# Fitting an antibody to a CinA C-terminal domain

How can one binder suit a surface where nonpolar side chains, exposed backbone and charges of both signs lie close together? This is the problem posed by a site on a CinA C-terminal domain-containing protein from unclassified Chloroflexota, where a helix, a strand and nearby loops meet.

Target sequence: MKPLQTRLRRRKLTVAAAESCTGGLLASVLTAHSGSSEDFKGGAVVYSNEAKTIYADVAPDLIHGHGAVSSVVAGALARGARSRLNATIGLGVTGIAGPGGATPGKPVGLTYVAVDSDAYSAVKKHEWPYDREGNRLASVGAALDLLEKAME

The binder is an antibody Fv with a heavy chain (HC) and a light chain (LC).

Starting sequences: VH: QVQLVQSGAEVKKPGSSVKVSCKASGGTFERYTYSWVRQAPGQGLEYLGEVDVYINIVNYNKKFKGRVTITADKSTSTAYMELSSLRSEDTAVYYCARFLSRAAGDDDPDFYWGQGTMVTVSS VL: DVVMTQSPLSLPVTLGQPASISCRSSQSLVNKKGDIYLNWFQQRPGQSPRRLIYKLSNRDSGVPDRFSGSGSGTDFTLKISRVEAEDVGVYYCMQDKKMPFTFGQGTKLEIK

Predicted complex (target, then binder):
Amino acid sequence: MKPLQTRLRRRKLTVAAAESCTGGLLASVLTAHSGSSEDFKGGAVVYSNEAKTIYADVAPDLIHGHGAVSSVVAGALARGARSRLNATIGLGVTGIAGPGGATPGKPVGLTYVAVDSDAYSAVKKHEWPYDREGNRLASVGAALDLLEKAME
Amino acid sequence: QVQLVQSGAEVKKPGSSVKVSCKASGGTFERYTYSWVRQAPGQGLEYLGEVDVYINIVNYNKKFKGRVTITADKSTSTAYMELSSLRSEDTAVYYCARFLSRAAGDDDPDFYWGQGTMVTVSS
Amino acid sequence: DVVMTQSPLSLPVTLGQPASISCRSSQSLVNKKGDIYLNWFQQRPGQSPRRLIYKLSNRDSGVPDRFSGSGSGTDFTLKISRVEAEDVGVYYCMQDKKMPFTFGQGTKLEIK
């Protein structure tokens, strides 16, 4: 984590995040070292659908049309967090950490992570095979991997 | 070039423990998962568990029910598997294997195995 | 646990002829994206295993194109278009969709 923050500062890049199933763990990792206020502008834990709209500007129609756990909503979370905080990079995470919460066609472990920036934007779909804690940690790791790719 | 070198053969008595090491060289350690698989003489392959170093998760096959402990040491680029309360049925070759963490990406087509470590459990 | 069942368990083949190994899983290995978490490994006599195929049909680095994987949610096939002497060994299917990951029993390929 520390080498990533050093690289962000050298390049004058800033990060904003909106996270759901990770429950604040992504922000905790992004702020683990002193001086993080220079690169991490902030984030929101958008655990409910209403929170996704209020804090990350996700249109309610996207949530109704695609579900909260979808590539469209993950992308919208990343863009919304980036826009609201005027960051150079936005991260979005939505998924089903379990043990409950599966719906038809959306199993436990299903997670979408997204990055949005001028240079690189992507949404990656995962289906983690772990328990709740493992699925949350894997989702944070995947978001950090996308952040690294956005800096390449 | 990536290489996984395991510790040498062990002869153990029932009820004791064994700890097998798997040292990785020729690449980065921190973005990978290290799995442990065993093969009893003349038998097939059996998954014991793994450590994903990137996300710091360990997963075990429940069949081994608290007898297996899997760890990683970033400073020495070494993964470890310890099997306790050994039985004669635990006689096998133990392999480590390395592949990219699922959380670190999905584009690495490479999967590496160690040479295996023979563990013999006899009275 | 997901049970993986291979057939045949012993496969004598004439050099230069095709070979086919079947694997069935007790549960679907398809995720929502359509990826299929089925792998094939080869173990030559006296050696460590080697991955041949991952995610159903993708060959690992350095694996000859005479090896191919195919299948659907629970039924899978490894094909060797022309068996060579170096292909002698035991072949395992393996699922990595659900913990704990599990292997088939193995298929011993021998030259007649």

Numbering runs sequentially along each chain, without an antibody scheme. Binder residues are marked HC or LC, and unmarked residues belong to the target. All structures and outcomes here are predicted by a model; none comes from an experiment. Each variant is made from the best design so far and compared with it.

## Glutamate in place of HC Ile57, aspartate in place of LC Lys33

What follows when CDR-H2 and CDR-L1 each gain an acid?

Prediction: The variant is far less likely to bind, by the model. Originally HC Ile57 rests against Tyr130, Gly134 and Leu137, and LC Lys33 against Lys125. The variant cannot be placed reliably. A carboxylate on that largely nonpolar patch is a plausible cause, though neither replacement is tested alone.

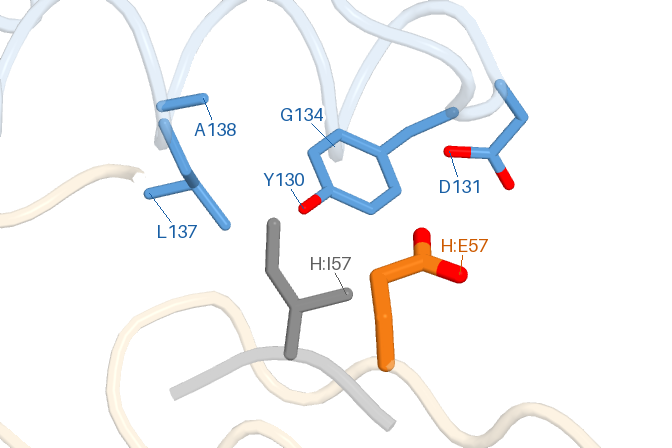
Glutamate in place of HC Ile57 near Tyr130, Gly134 and Leu137, with the old side chain gray, the new one orange and target residues blue. Here and below, any dashes link polar atoms that lie close in one sampled model; the description keeps to bonds found in a majority of the models.

## Threonine in place of LC Lys32, asparagine in place of LC Lys33

How does CDR-L1 fare with shorter, neutral side chains?

Prediction: Predicted affinity rises sharply, and both replacements are carried forward. LC Thr32 keeps the backbone hydrogen bonds to Lys125 and Glu127, adds another bond to Glu127, and nestles against Pro107. LC Asn33 bonds to the backbone of Lys125. The pair probably matches the strand better while easing repulsion near that lysine.

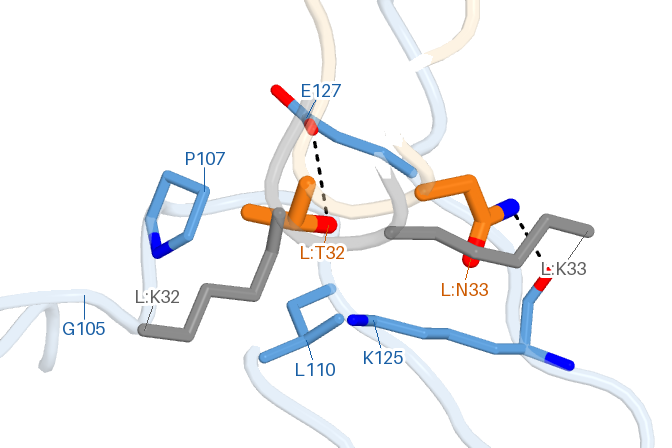
Threonine in place of LC Lys32 and asparagine in place of LC Lys33, with Pro107, Lys125 and Glu127.

## Valine in place of HC Arg102, arginine in place of LC Lys97

What if CDR-H3 loses an arginine and CDR-L3 gains one?

Prediction: The modelled interaction gets much weaker. LC Arg97 preserves the lysine's salt bridge to Glu127, but HC Val102 makes no lasting contact where arginine lay against Trp128 and Pro129. Lost reach is the likelier explanation.

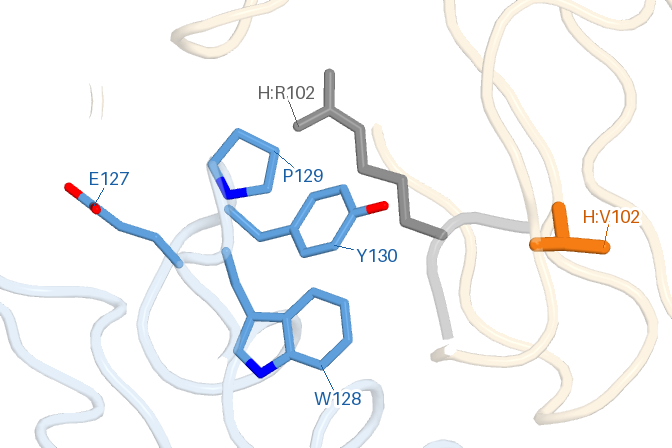
Valine in place of HC Arg102, beside Trp128 and Pro129.

## Leucine in place of HC Ile55, glycine in place of LC Lys97

What comes of an isomer in CDR-H2 and a missing side chain in CDR-L3?

Prediction: The predicted effect is strongly negative. HC Ile55 touches Tyr130, Leu137 and Ala138, whereas leucine retains only Ala138. Glycine forfeits the salt bridge to Glu127. Either loss could matter.

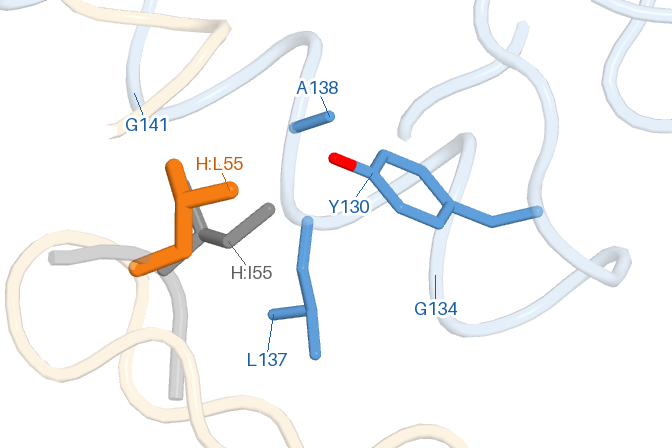
Leucine in place of HC Ile55, with Tyr130, Leu137 and Ala138.

## Leucine in place of HC Arg102

Can a sizeable nonpolar residue stand in for this CDR-H3 arginine?

Prediction: This variant is predicted to bind more weakly. Leucine still meets Trp128 and Pro129, and contacts elsewhere are both gained and lost, so the structure offers no clear reason. Arginine's length or charge may contribute.

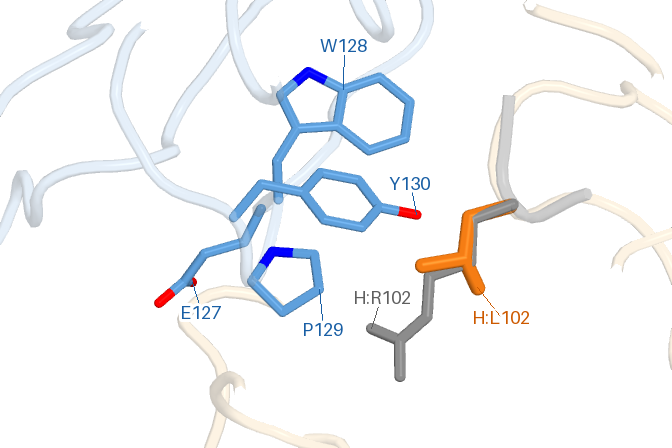
Leucine in place of HC Arg102, beside Trp128 and Pro129.

## Proline in place of HC Tyr54, isoleucine in place of LC Thr32

What happens when CDR-H2 and CDR-L1 each give up a hydroxyl?

Prediction: Predicted affinity falls. The antibody sits differently, with HC Pro54 lacking tyrosine's hold on Gly141. LC Ile32 touches Leu144 on the helix, whereas threonine bonded to the strand. With the whole pose altered, the two effects cannot be separated.

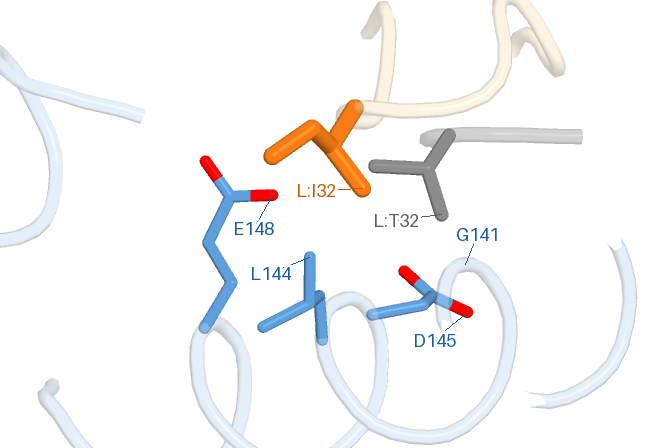
Isoleucine in place of LC Thr32 near Leu144, with the old binder overlaid on the new pose.

## Tyrosine in place of HC Ile55

How does an aromatic ring fare at this CDR-H2 position?

Prediction: Predicted affinity is about unchanged, and isoleucine stays. Tyrosine leaves Tyr130, Leu137 and Ala138 for Gly141, Leu144 and Asp145, farther along the helix. Neighboring HC Tyr54 loses Gly141 but bonds to Glu148. The gains and losses seem to cancel.

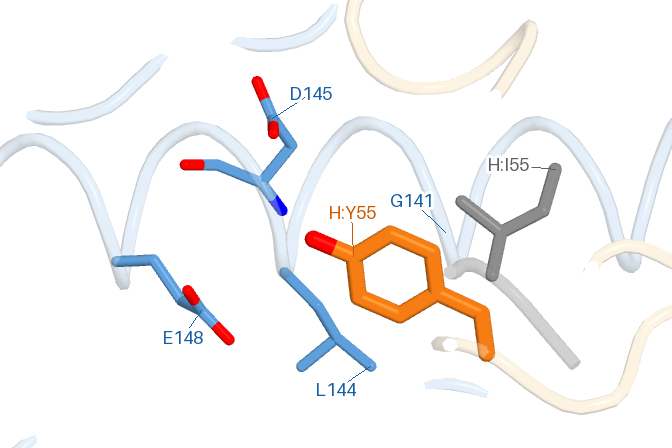
Tyrosine in place of HC Ile55 near Gly141, Leu144 and Asp145, with the old binder overlaid on the new pose.

## Glutamate in place of HC Asp106

What does a longer acid do in CDR-H3?

Prediction: The predicted effect is roughly neutral, so aspartate remains. It only grazes Lys124 and Lys149, and glutamate finds no steady partner. There appears to be little contact to lose.

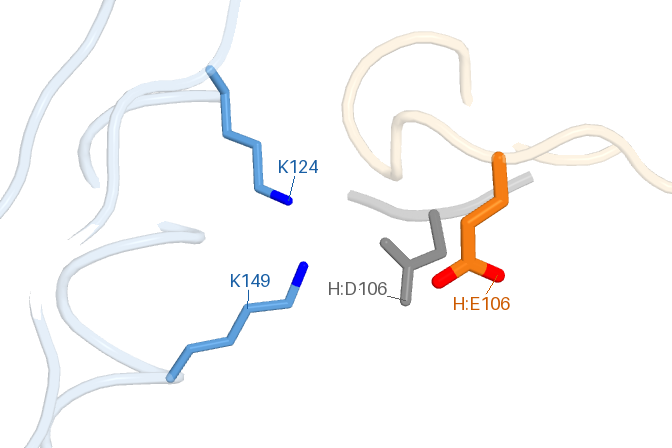
Glutamate in place of HC Asp106, with Lys124 and Lys149.

## Leucine in place of HC Ile57

Does moving a methyl branch in CDR-H2 matter?

Prediction: The variant is predicted to bind more tightly, and leucine is kept. It still contacts Tyr130 and Gly134, though no longer Leu137, while HC Tyr54 gains a hydrogen bond to the backbone of Asp145. The benefit may be indirect, through how the loop settles on the helix.

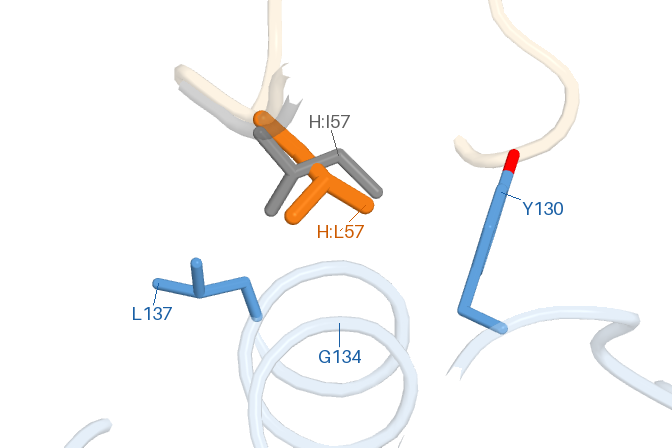
Leucine in place of HC Ile57, with Tyr130, Gly134 and Leu137.

## Tryptophan in place of HC Glu50, phenylalanine in place of HC Tyr54

How does a more hydrophobic CDR-H2 compare?

Prediction: The modelled interaction gets weaker. Tryptophan lies against Tyr130, which glutamate scarcely reached. Phenylalanine still covers Gly141 but cannot hydrogen-bond to the backbone of Gly141 or Asp145. Losing the hydroxyl may outweigh the added packing, although tryptophan could carry its own cost.

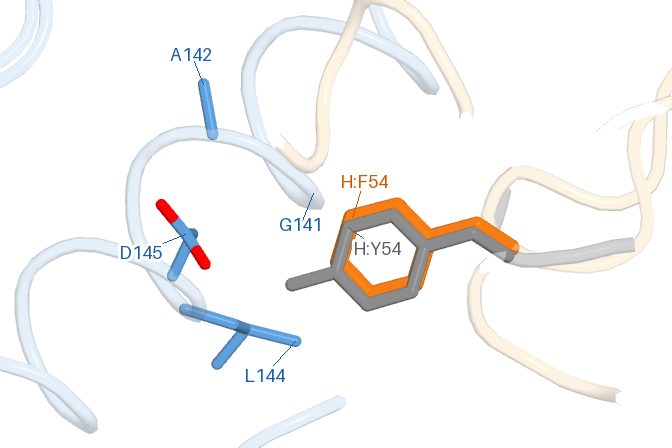
Phenylalanine in place of HC Tyr54, near Gly141 and Asp145.

## Arginine in place of HC Ala103, lysine in place of LC Thr32

What does added positive charge do in CDR-H3 and CDR-L1?

Prediction: Predicted affinity falls steeply. HC Arg103 forms a salt bridge with Asp145, but HC Arg31 loses its own, and HC Tyr54 leaves Gly141. LC Lys32 lacks threonine's hydrogen bonds to the strand. Both may hurt, with arginine perhaps crowding the spot where alanine fitted against Ala138 and Gly141.

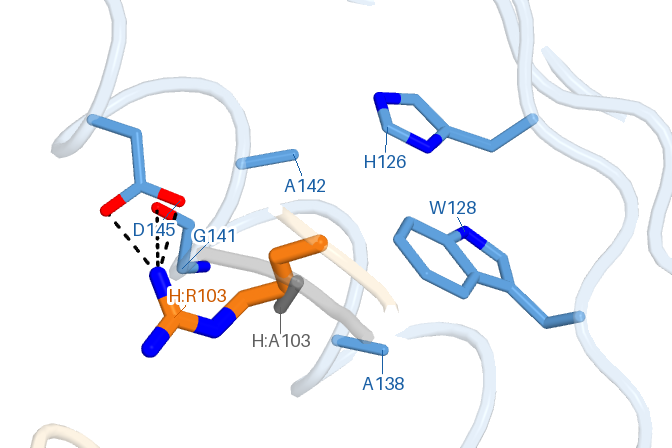
Arginine in place of HC Ala103, with Trp128, Gly141 and Asp145.

## Valine in place of HC Ile55, serine in place of LC Asn33

What results from trimming side chains in CDR-H2 and CDR-L1?

Prediction: By the model, binding becomes less likely. Valine touches Gly141 instead of Leu137 and Ala138. Serine bonds to Lys125 but gives up asparagine's bond to its backbone. Either the helix or the strand may be held less well.

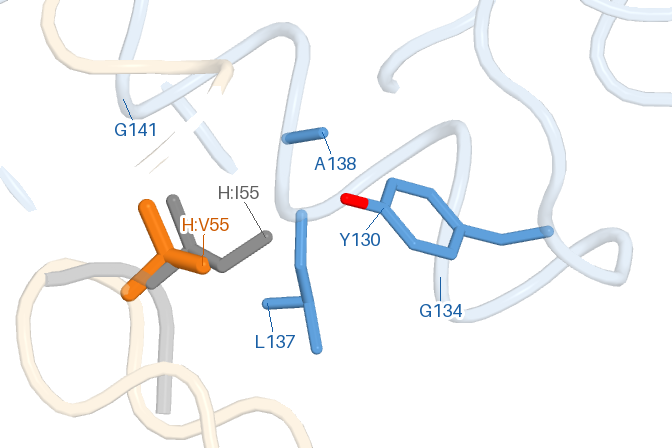
Valine in place of HC Ile55, with Leu137, Ala138 and Gly141.

## Lysine in place of HC Arg31, serine in place of LC Thr32

Do conservative replacements in CDR-H1 and CDR-L1 shift the balance?

Prediction: The modelled interaction stays about as strong, and neither is adopted. Lysine keeps the salt bridge to Glu148 but not to Asp145. Serine loses Pro107 yet preserves threonine's hydrogen bonds, suggesting that these count for more than the methyl group.

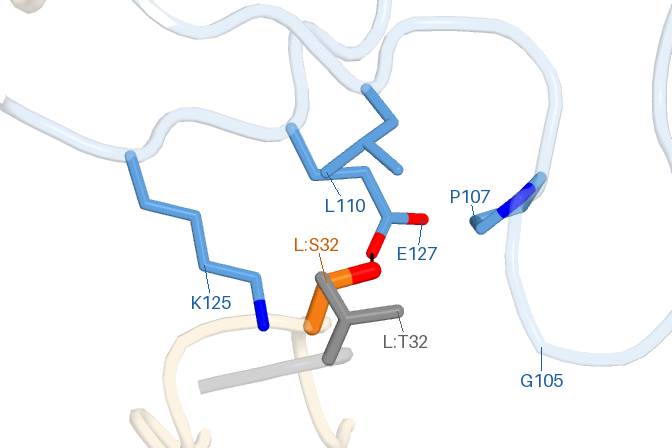
Serine in place of LC Thr32, with Pro107, Lys125 and Glu127.

## Glutamate in place of HC Ile55, aspartate in place of HC Asn56

How do adjacent acids fare in CDR-H2?

Prediction: The predicted effect is large and negative. No dependable pose emerges. Beforehand, HC Ile55 covers Leu137 and Ala138 while HC Asn56 brushes Leu137. Acids here would probably have to shed water with no countercharge to repay the cost.

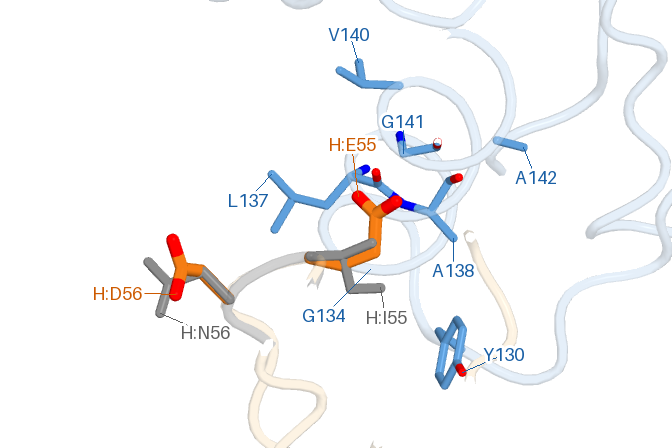
Glutamate in place of HC Ile55 and aspartate in place of HC Asn56, overlaid on the earlier pose near Leu137 and Ala138.

## Arginine in place of HC Ala104, aspartate in place of LC Asn33

What about a base in CDR-H3 together with an acid in CDR-L1?

Prediction: Predicted affinity rises, and both join the best design so far. Alanine hardly reached Asp145, but HC Arg104 forms salt bridges with Asp145 and Glu148, plus a backbone hydrogen bond to Lys149. HC Arg31 loses its bridge to Asp145, and HC Asp106 pairs with Lys149 while coming close to the like-charged Asp145.

LC Asp33 trades Lys125 for His126, and LC Asn31 gains a bond to the backbone of Glu127. Charge pairing on the helix is a plausible source of the gain, but the LC replacement may share the credit.

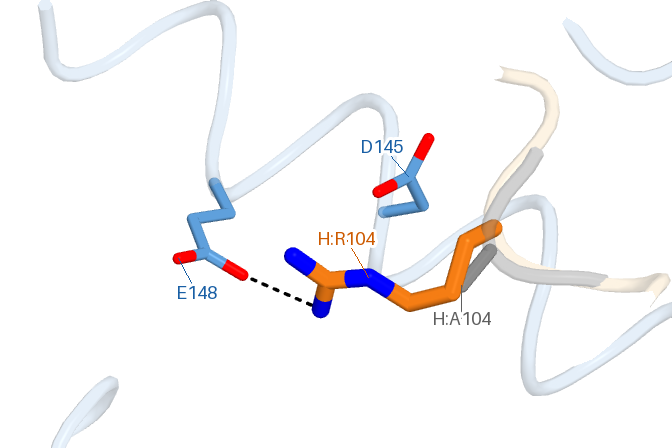
Arginine in place of HC Ala104, with Asp145 and Glu148.

## Valine in place of HC Leu57, isoleucine in place of LC Asn31

Do beta-branched residues suit these CDR-H2 and CDR-L1 positions?

Prediction: The variant is predicted to bind much more weakly. HC Leu57 by now touches Tyr130, Gly134 and Leu137, whereas valine reaches only Leu137. LC Ile31 stays against Glu127 but cannot bond to its backbone. Reduced packing and the missing bond may both contribute.

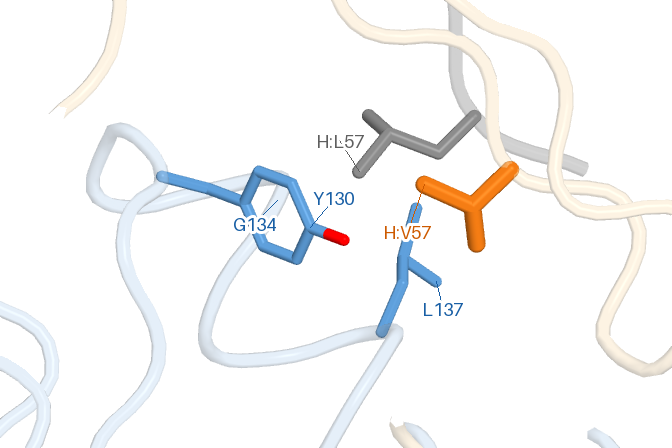
Valine in place of HC Leu57, with Tyr130, Gly134 and Leu137.

## Valine in place of HC Ile55, aspartate in place of LC Asn31

What if a smaller CDR-H2 residue accompanies another CDR-L1 acid?

Prediction: The predicted effect is negative. Valine again exchanges Leu137 and Ala138 for Gly141. LC Asp31 puts a negative charge beside Glu127, where asparagine offered a hydrogen bond. A new salt bridge from LC Asp33 to Lys125 apparently does not compensate.

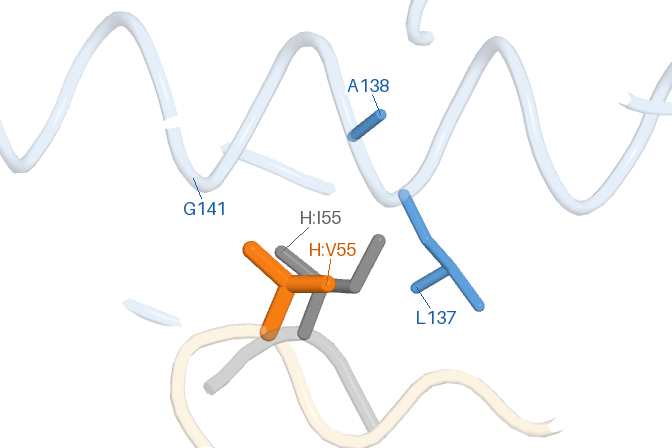
Valine in place of HC Ile55, near Leu137, Ala138 and Gly141.

## The resulting design

The best design overall has leucine in place of HC Ile57, arginine in place of HC Ala104, threonine in place of LC Lys32 and aspartate in place of LC Lys33. By the model, it is far more likely to bind than the start, and its interface is predicted with confidence.

Its sequences: VH: QVQLVQSGAEVKKPGSSVKVSCKASGGTFERYTYSWVRQAPGQGLEYLGEVDVYINLVNYNKKFKGRVTITADKSTSTAYMELSSLRSEDTAVYYCARFLSRARGDDDPDFYWGQGTMVTVSS VL: DVVMTQSPLSLPVTLGQPASISCRSSQSLVNTDGDIYLNWFQQRPGQSPRRLIYKLSNRDSGVPDRFSGSGSGTDFTLKISRVEAEDVGVYYCMQDKKMPFTFGQGTKLEIK

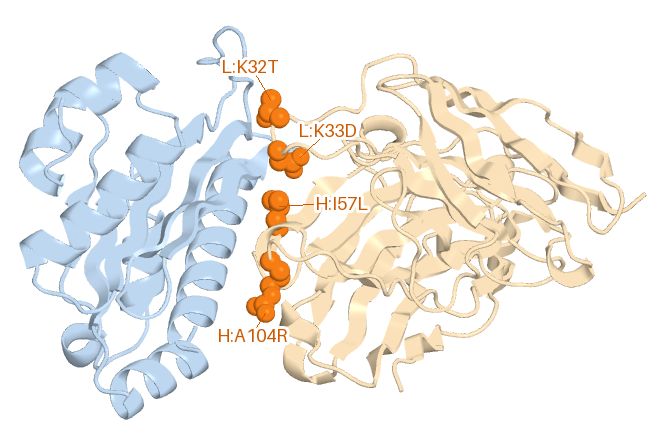
The whole complex, with the target pale blue, the binder pale orange and side chains that differ from the start as orange spheres.

## What this target wants from a binder

Around Tyr130, Gly134, Leu137 and Ala138, the predictions favor nonpolar side chains: leucine at HC 57 and isoleucine at HC 55, where tyrosine is also tolerated. Farther along the helix, they favor HC Tyr54 for bonding to backbone, a small HC Ala103, and HC Arg104 facing Asp145 and Glu148. Against Trp128 and Pro129, HC Arg102 is preferred to leucine.

Along the strand, the favored designs offer hydrogen bonds from LC Asn31 and a small hydroxyl residue at LC 32, with LC Lys97 pairing with Glu127. They carry aspartate or asparagine at LC 33.

The predictions disfavor acids or valine at HC 55 and 57, loss of the HC Tyr54 hydroxyl, arginine at HC 103, an acid at LC 31 and lysine at LC 32. These warnings come from paired replacements, so each is less certain than the single-replacement evidence for HC Leu57 and HC Arg102.